User: The target is the sulfur carrier protein ThiS from Bacteroidales.
Target sequence: MNITINDVPLTLPSGSMLSDALAAKEIKLSGIATALNGTVIPAGRRQSTPLSEGDKIVIIKAFYGG
Starting antibody Fv, numbered sequentially along each chain: VH: QVQLQQSGPGLVKPSQTLSLTCGISGDSISSSLSQYNWLRQSPSRGLEWLGRTYPGKGWENDYAVSMKSRITINPDTSRNQFSLQLNSVTPEDTAVYYCARFKFIETGGYYEVNYVWGRGTLVTVSS VL: QSVLTQPPSASGTPGQRVTISCSGSSSNIGDNGVNWYQQVPGKPPKLLIYYDDDRPSGVSDRFSGSKSGTSASLAISGLQSEDEADYYCEAEDSSTSDEVFGGGTKLTVL

Here is the predicted structure of the unmutated complex.
Amino acid sequence: MNITINDVPLTLPSGSMLSDALAAKEIKLSGIATALNGTVIPAGRRQSTPLSEGDKIVIIKAFYGG
Amino acid sequence: QVQLQQSGPGLVKPSQTLSLTCGISGDSISSSLSQYNWLRQSPSRGLEWLGRTYPGKGWENDYAVSMKSRITINPDTSRNQFSLQLNSVTPEDTAVYYCARFKFIETGGYYEVNYVWGRGTLVTVSS
Amino acid sequence: QSVLTQPPSASGTPGQRVTISCSGSSSNIGDNGVNWYQQVPGKPPKLLIYYDDDRPSGVSDRFSGSKSGTSASLAISGLQSEDEADYYCEAEDSSTSDEVFGGGTKLTVL
Repeated sequence: MNITINDVPLTLPSGSMLSDALAAKEIKLSGIATALNGTVIPAGRRQSTPLSEGDKIVIIKAFYGG
Repeated sequence: QVQLQQSGPGLVKPSQTLSLTCGISGDSISSSLSQYNWLRQSPSRGLEWLGRTYPGKGWENDYAVSMKSRITINPDTSRNQFSLQLNSVTPEDTAVYYCARFKFIETGGYYEVNYVWGRGTLVTVSS
Repeated sequence: QSVLTQPPSASGTPGQRVTISCSGSSSNIGDNGVNWYQQVPGKPPKLLIYYDDDRPSGVSDRFSGSKSGTSASLAISGLQSEDEADYYCEAEDSSTSDEVFGGGTKLTVL
């Protein structure tokens, strides 16, 4: 199944969860928020949020200026 | 400019249901990247999160573990409002209750947070 | 008992830098972003810092946040009399999706 993270394509097995997509891109999880198709997904739900073909994931991070 | 207007009774008897409503002006309750919270604050327990509702495939809810057995939060998209119902109240539920809206706003390829709180409603649970 | 631990009070004189600590666990502060709120008496809390160290538009750069392990810190530089308020930390708990708060710190400006 084909999805995007911040507009970058990613292919994952059918049945993958949001947490699987984050792990596949080796995204550091501390201090980030994630949205799936315009919905902010709490960190506690990442492992139980299924992905579908064409899903759009947005990583919303804190940028540290120091 | 988004504003929240809270309404509901300030006095509730023990064992009854506390019901509050929060209206949103200046934006749709269904806008993306938004979450709608109920919280409360008392001198003895401080600031407590009660739960949230937010748009997804339908509407999703998360409730505080300590509150799950007694709480319901419902969106009303036709009235641009969301409500709190807390069943079987005791005097320990006396608090100032807040509604609040958390939203990410995309600006020029980055995101900012807008977090707006209602003014609060004192609810006293007493015989 | 609040889930996150803050000192109940802090103080400083105008112009000083003060810090307020917030201690939690791996499932909240360790894994998730920490928010900080200022509350002036009679008003609702106001977001100062989100996701460890970001500031919303309109919040002075005198306020900064940091995190190390399961502890977070709010720093206020150039302390002013209007900074006298209560300060709360908050984080999501990744095991429950609950938002959890500290007990608050009353800051006095001497």

Model: All structures and binding effects here come from computational prediction, not laboratory measurement.

User: True or false: L to F at VH position 33, with Y to W at VH position 111, strengthens binding.

Model: True, predicted binding improves, and this becomes the parent. VH F33 keeps leucine's backbone hydrogen bond to target G38 and contact with V40, and adds A35. VH W111, like the tyrosine, lies against target V58 and I60. Larger rings may cover this nonpolar surface better, though neither change is isolated.

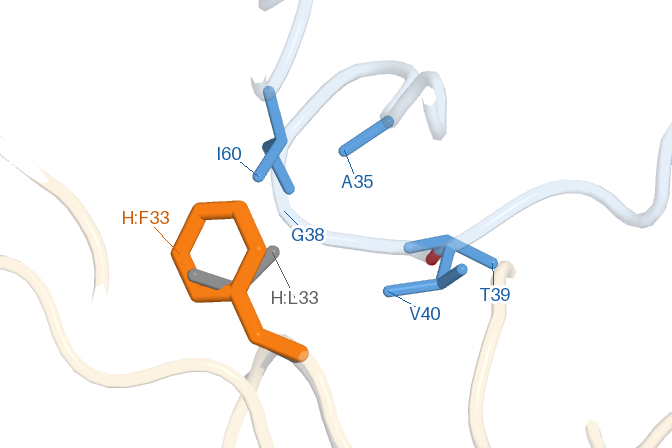
L to F at VH position 33 near target A35, G38 and V40, with the old side chain gray, the new orange and the target blue. Each close-up shows one of several predicted models, with close polar atoms joined by dashes; the text goes by what most predictions agree on, which may be fewer bonds.

User: Weaker or stronger: the binder with Q to Y at VH position 35?

Model: Weaker, by prediction, so the parent stays. Tyrosine keeps glutamine's hydrogen bond to the target V40 backbone and adds contact with P42, but VL D53 loses target Y64. That distant loss may outweigh the local gain.

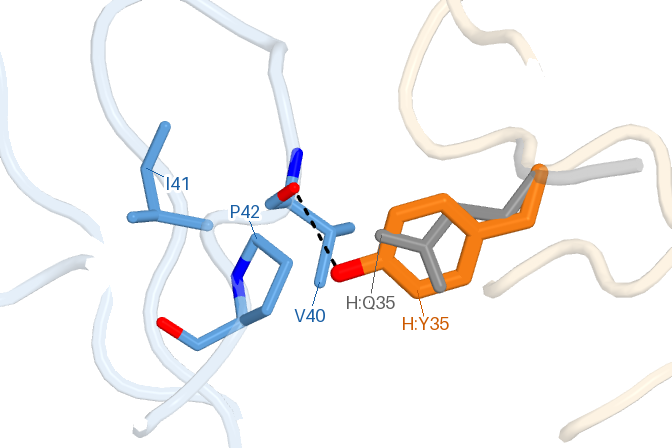
Q to Y at VH position 35, beside target V40, I41 and P42.

User: What's the effect of D to Y at VL position 54?

Model: Negative, in the model, and the parent is kept. Aspartate rests against target A62, which tyrosine only grazes. VL D53 also loses target Y64, and VL K67 its hydrogen bond to target S30, suggesting the ring fits poorly.

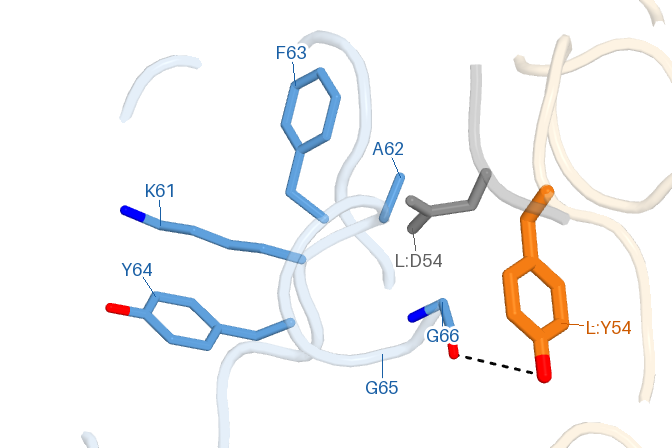
D to Y at VL position 54, with target K61 through G66.

User: Identify the impact of Q to L at VH position 35, W to F at VH position 111 and D to K at VL position 53.

Model: Predicted binding strength drops sharply, with no reliable placement, so the parent stands. The old residues meet target V40, V58, I60 and Y64. Leucine cannot make glutamine's side-chain hydrogen bond, one possible cause.

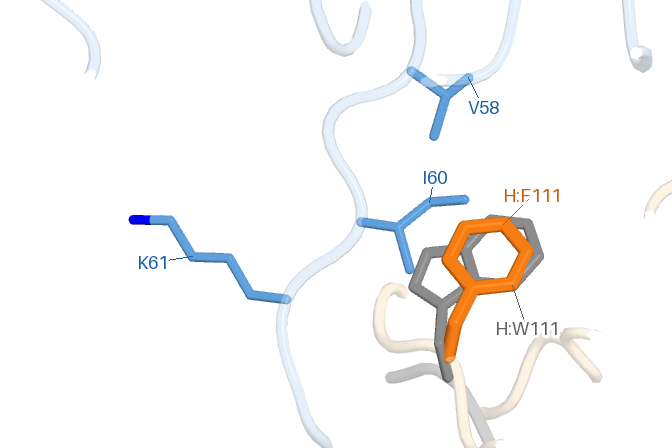
W to F at VH position 111, near target V58, I60 and K61.

User: True or false: F to N at VH position 33, R to W at VH position 52 and D to Y at VL position 54 strengthen binding.

Model: False; predicted binding gets far weaker, the geometry is uncertain, and the changes are dropped. They remove the ring covering target A35 and V40, add bulk where arginine skims target P42, and repeat an unfavorable tyrosine. Any could contribute.

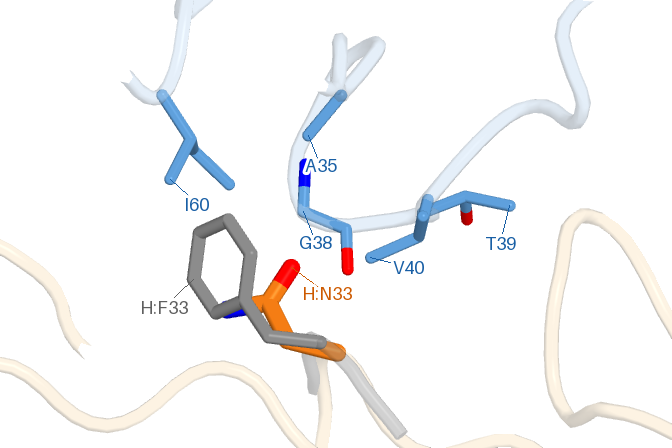
F to N at VH position 33, overlaid on the parent's pose near target A35, G38 and V40.

User: Weaker or stronger: Q to F at VH position 35, N to W at VH position 61 and S to T at VL position 94?

Model: Much weaker in the model, which finds no dependable arrangement, so the parent remains. There, VH Q35 hydrogen-bonds to target V40, the VH N61 backbone bonds to target R45, and VL S94 brushes target G44. Phenylalanine's lack of a side-chain donor may matter.

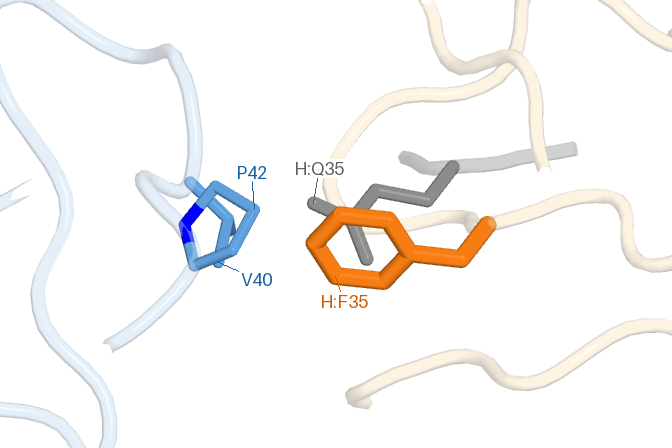
Q to F at VH position 35, beside target V40 and P42.

User: What's the effect of D to Q at position 31, D to I at position 53 and E to W at position 92, all in VL?

Model: Strongly negative, as computed, so none is kept. The new contacts are unresolved. In the parent, VL D31 skims target L29 and S30, VL D53 meets target Y64, and VL E92 hydrogen-bonds to the target backbone at A43 and G44. Glutamate suits the exposed amides at a helix's start, which tryptophan probably cannot satisfy.

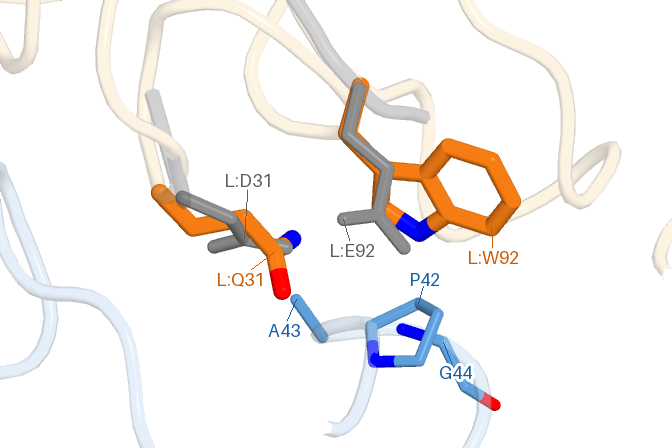
E to W at VL position 92 and D to Q at VL position 31, overlaid on the parent's pose with target P42, A43 and G44.

User: Identify the impact of D to L at VL position 54.

Model: Predicted binding strength decreases, leaving the parent in place. The residue trades target A62 for Y64. With tyrosine also unfavorable, this site may dislike larger, more hydrophobic side chains.

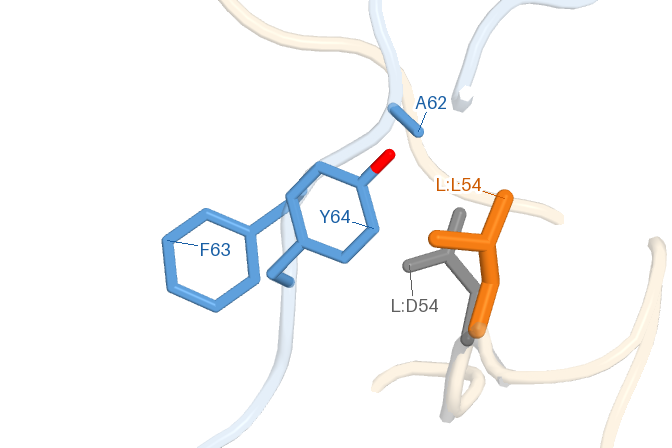
D to L at VL position 54, with the parent overlaid on the new pose near target A62, F63 and Y64.

User: True or false: R to Y at VH position 52, G to D at VH position 56 and D to H at VL position 54 strengthen binding.

Model: False; modelled binding gets much weaker, and the parent holds. The old VH residues lightly touch target P42 and T39, and VL D54 meets target A62. Crowding is plausible, but there is no trustworthy structure to show it.

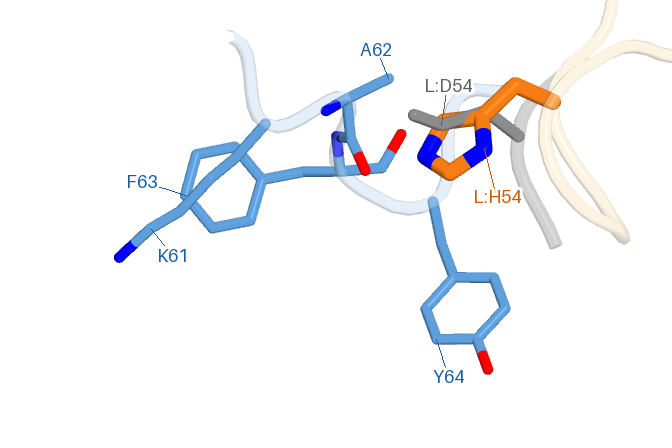
D to H at VL position 54, with target K61 through Y64.

User: Weaker or stronger: W to V at VH position 111, D to N at VL position 52 and E to L at VL position 92?

Model: Far weaker by prediction, with no settled placement, so this step is discarded. Valine likely covers less of target V58 and I60, and leucine cannot reproduce glutamate's hydrogen bonds to target A43 and G44. VL D52 has only marginal contacts to lose.

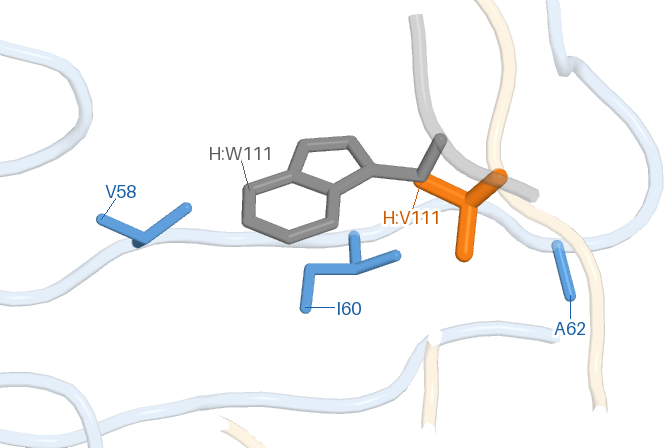
W to V at VH position 111, near target V58, I60 and A62.

User: What's the effect of D to N at VL position 54?

Model: Positive, in the model, giving a new parent. The residue's contact shifts from target A62 to F63. VH F104 also gains target F63, and VH Y110 gains target A62 and Y64, although VL D53 loses Y64. Removing the charge while keeping size and polarity may help the target's aromatic tail settle in.

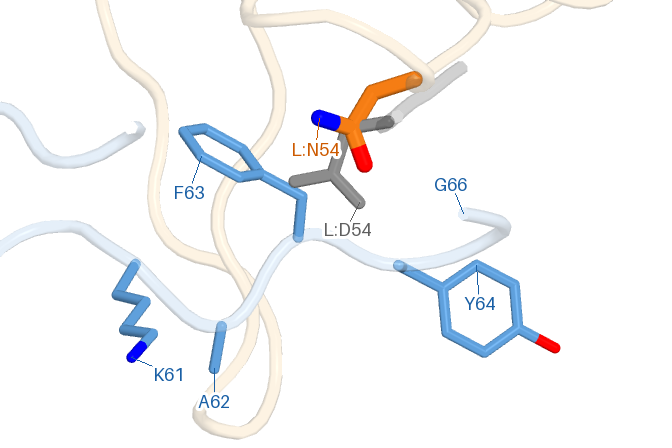
D to N at VL position 54, near target A62, F63 and Y64.

User: Identify the impact of P to L at VH position 55 with E to K at VH position 106.

Model: Predicted binding strength decreases greatly, so both are dropped. VH position 55 keeps its backbone hydrogen bond to target T39, and VH position 106 has no lasting contact either way. Yet VH Q35, R52 and F104 lose packing against target V40, P42 and F63 respectively, suggesting an indirect disturbance.

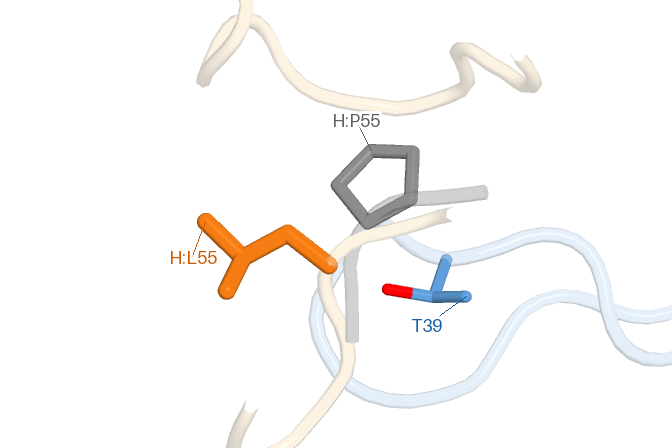
P to L at VH position 55, beside target T39.

User: True or false: F to Y at VH position 104, R to F at VL position 55 and E to R at VL position 92 strengthen binding.

Model: False; computed binding gets far weaker, the complex is poorly defined, and the parent stays. VH F104 nestles among target A33, V40, I60 and F63, where a hydroxyl may be costly. Arginine probably suits the target helix's amides less than glutamate does. VL R55 merely brushes target G65.

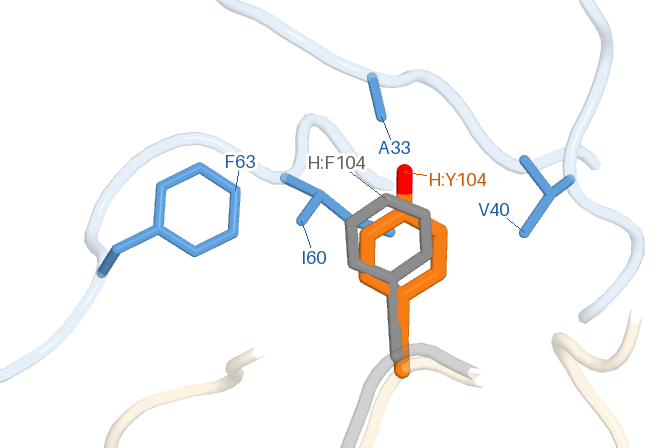
F to Y at VH position 104, overlaid on the parent's pose among target A33, V40, I60 and F63.

User: Weaker or stronger: the binder with E to L at VH position 60?

Model: Stronger, by prediction, and it becomes the parent. Glutamate's salt bridge to target R45 disappears and leucine only grazes target T39, while VH D62 gains packing against R45. Two nearby acids may be redundant, but the contacts don't fully explain the gain.

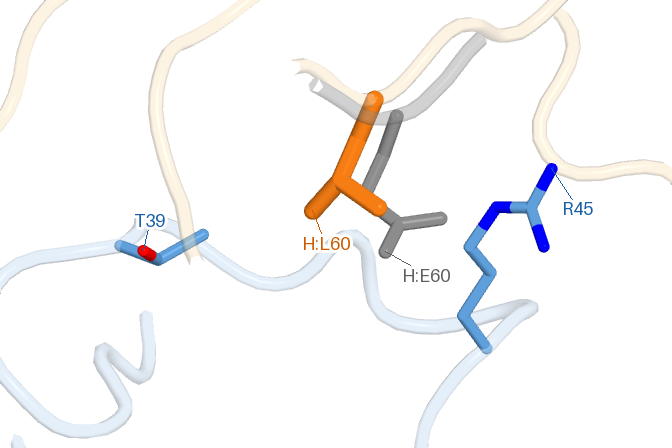
E to L at VH position 60, with target T39 and R45.

User: What's the effect of F to P at VH position 33 with S to R at VL position 57?

Model: Very negative in the model, with no credible pose, so neither is retained. Proline lacks the ring that covers target A35 and V40, and may disrupt the backbone bond to target G38. VL S57 has no stable contact, making proline the likelier, unproven cause.

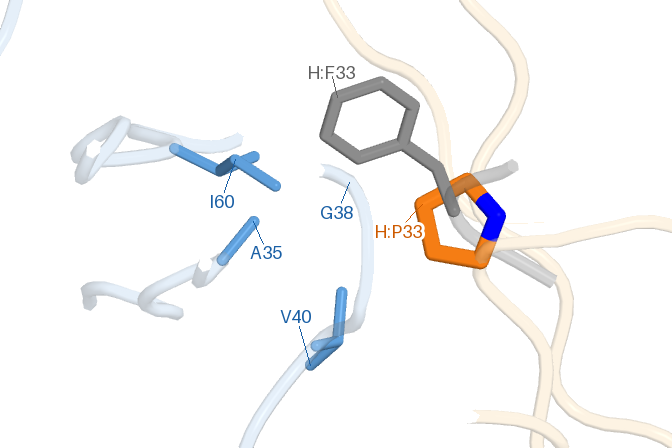
F to P at VH position 33, near target A35, G38, V40 and I60.

User: Identify the impact of D to N at VL position 31.

Model: Predicted binding strength is essentially unaffected, and the parent keeps aspartate. Both residues only skim target L29, S30 and G31, so this charge seems unimportant.

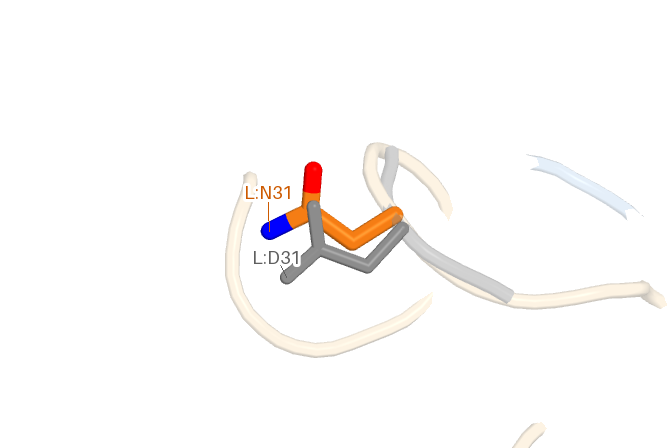
D to N at VL position 31, with no target residue close enough to draw.

User: True or false: Q to Y at VH position 35, P to L at VH position 55 and D to E at VL position 53 strengthen binding.

Model: True, predicted binding improves, and all are carried forward. VH Y35 keeps the hydrogen bond to target V40 and adds P42, while VH L55 keeps the backbone bond to target T39. Neither acid at VL position 53 makes steady contact. Both VH changes appear in earlier unfavorable steps, so context seems to matter, though the contacts don't show how.

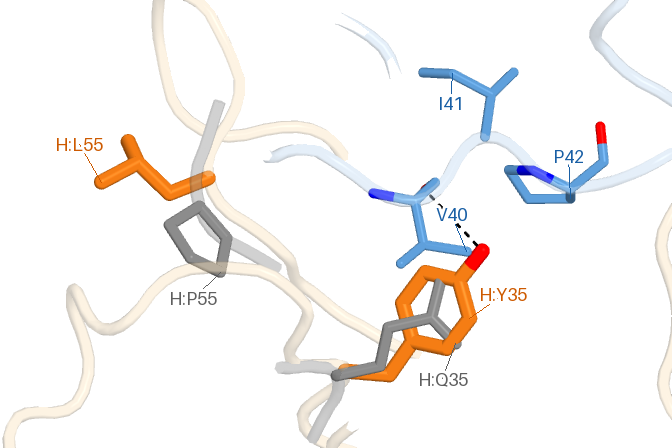
Q to Y at VH position 35 and P to L at VH position 55, with target V40, I41 and P42.

User: Which design is best overall, and what does this target want?

Model: That last design, with a confidently modelled interface and far better predicted binding than the start: VH: QVQLQQSGPGLVKPSQTLSLTCGISGDSISSSFSYYNWLRQSPSRGLEWLGRTYLGKGWLNDYAVSMKSRITINPDTSRNQFSLQLNSVTPEDTAVYYCARFKFIETGGYWEVNYVWGRGTLVTVSS VL: QSVLTQPPSASGTPGQRVTISCSGSSSNIGDNGVNWYQQVPGKPPKLLIYYDENRPSGVSDRFSGSKSGTSASLAISGLQSEDEADYYCEAEDSSTSDEVFGGGTKLTVL

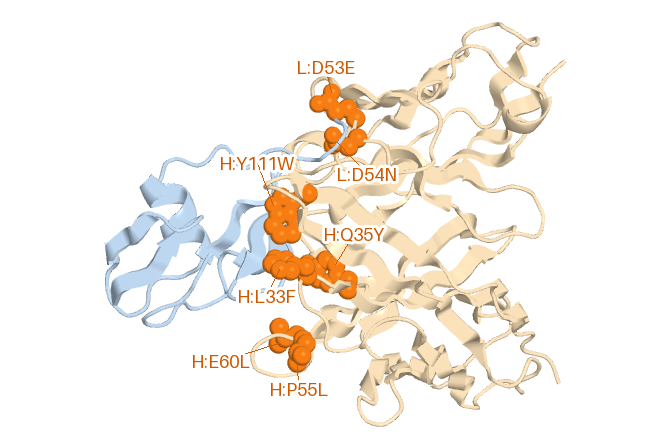
The final complex, with the target pale blue, the binder pale orange and side chains differing from the start as orange spheres.

The predictions favor aromatic side chains at VH positions 33, 104 and 111, covering target A33, A35, V40, V58 and I60. They also favor small, neutral, polar VL N54 beside target F63, with VH Y110 and W111 and VL Y50 and Y51 gathered around the same tail.

Polar contacts complete the modelled interface: backbone bonds from VH positions 33 and 55 to target G38 and T39, a hydrogen-bonding side chain at VH position 35 for target V40, acidic VH D62 for target R45, and VL E92 for target A43 and G44.

The predictions disfavor tyrosine or leucine at VL position 54. Shrinking VH F33 or W111, removing hydrogen bonding at VH position 35, or replacing VL E92 also looks risky, though that evidence comes only from combined changes.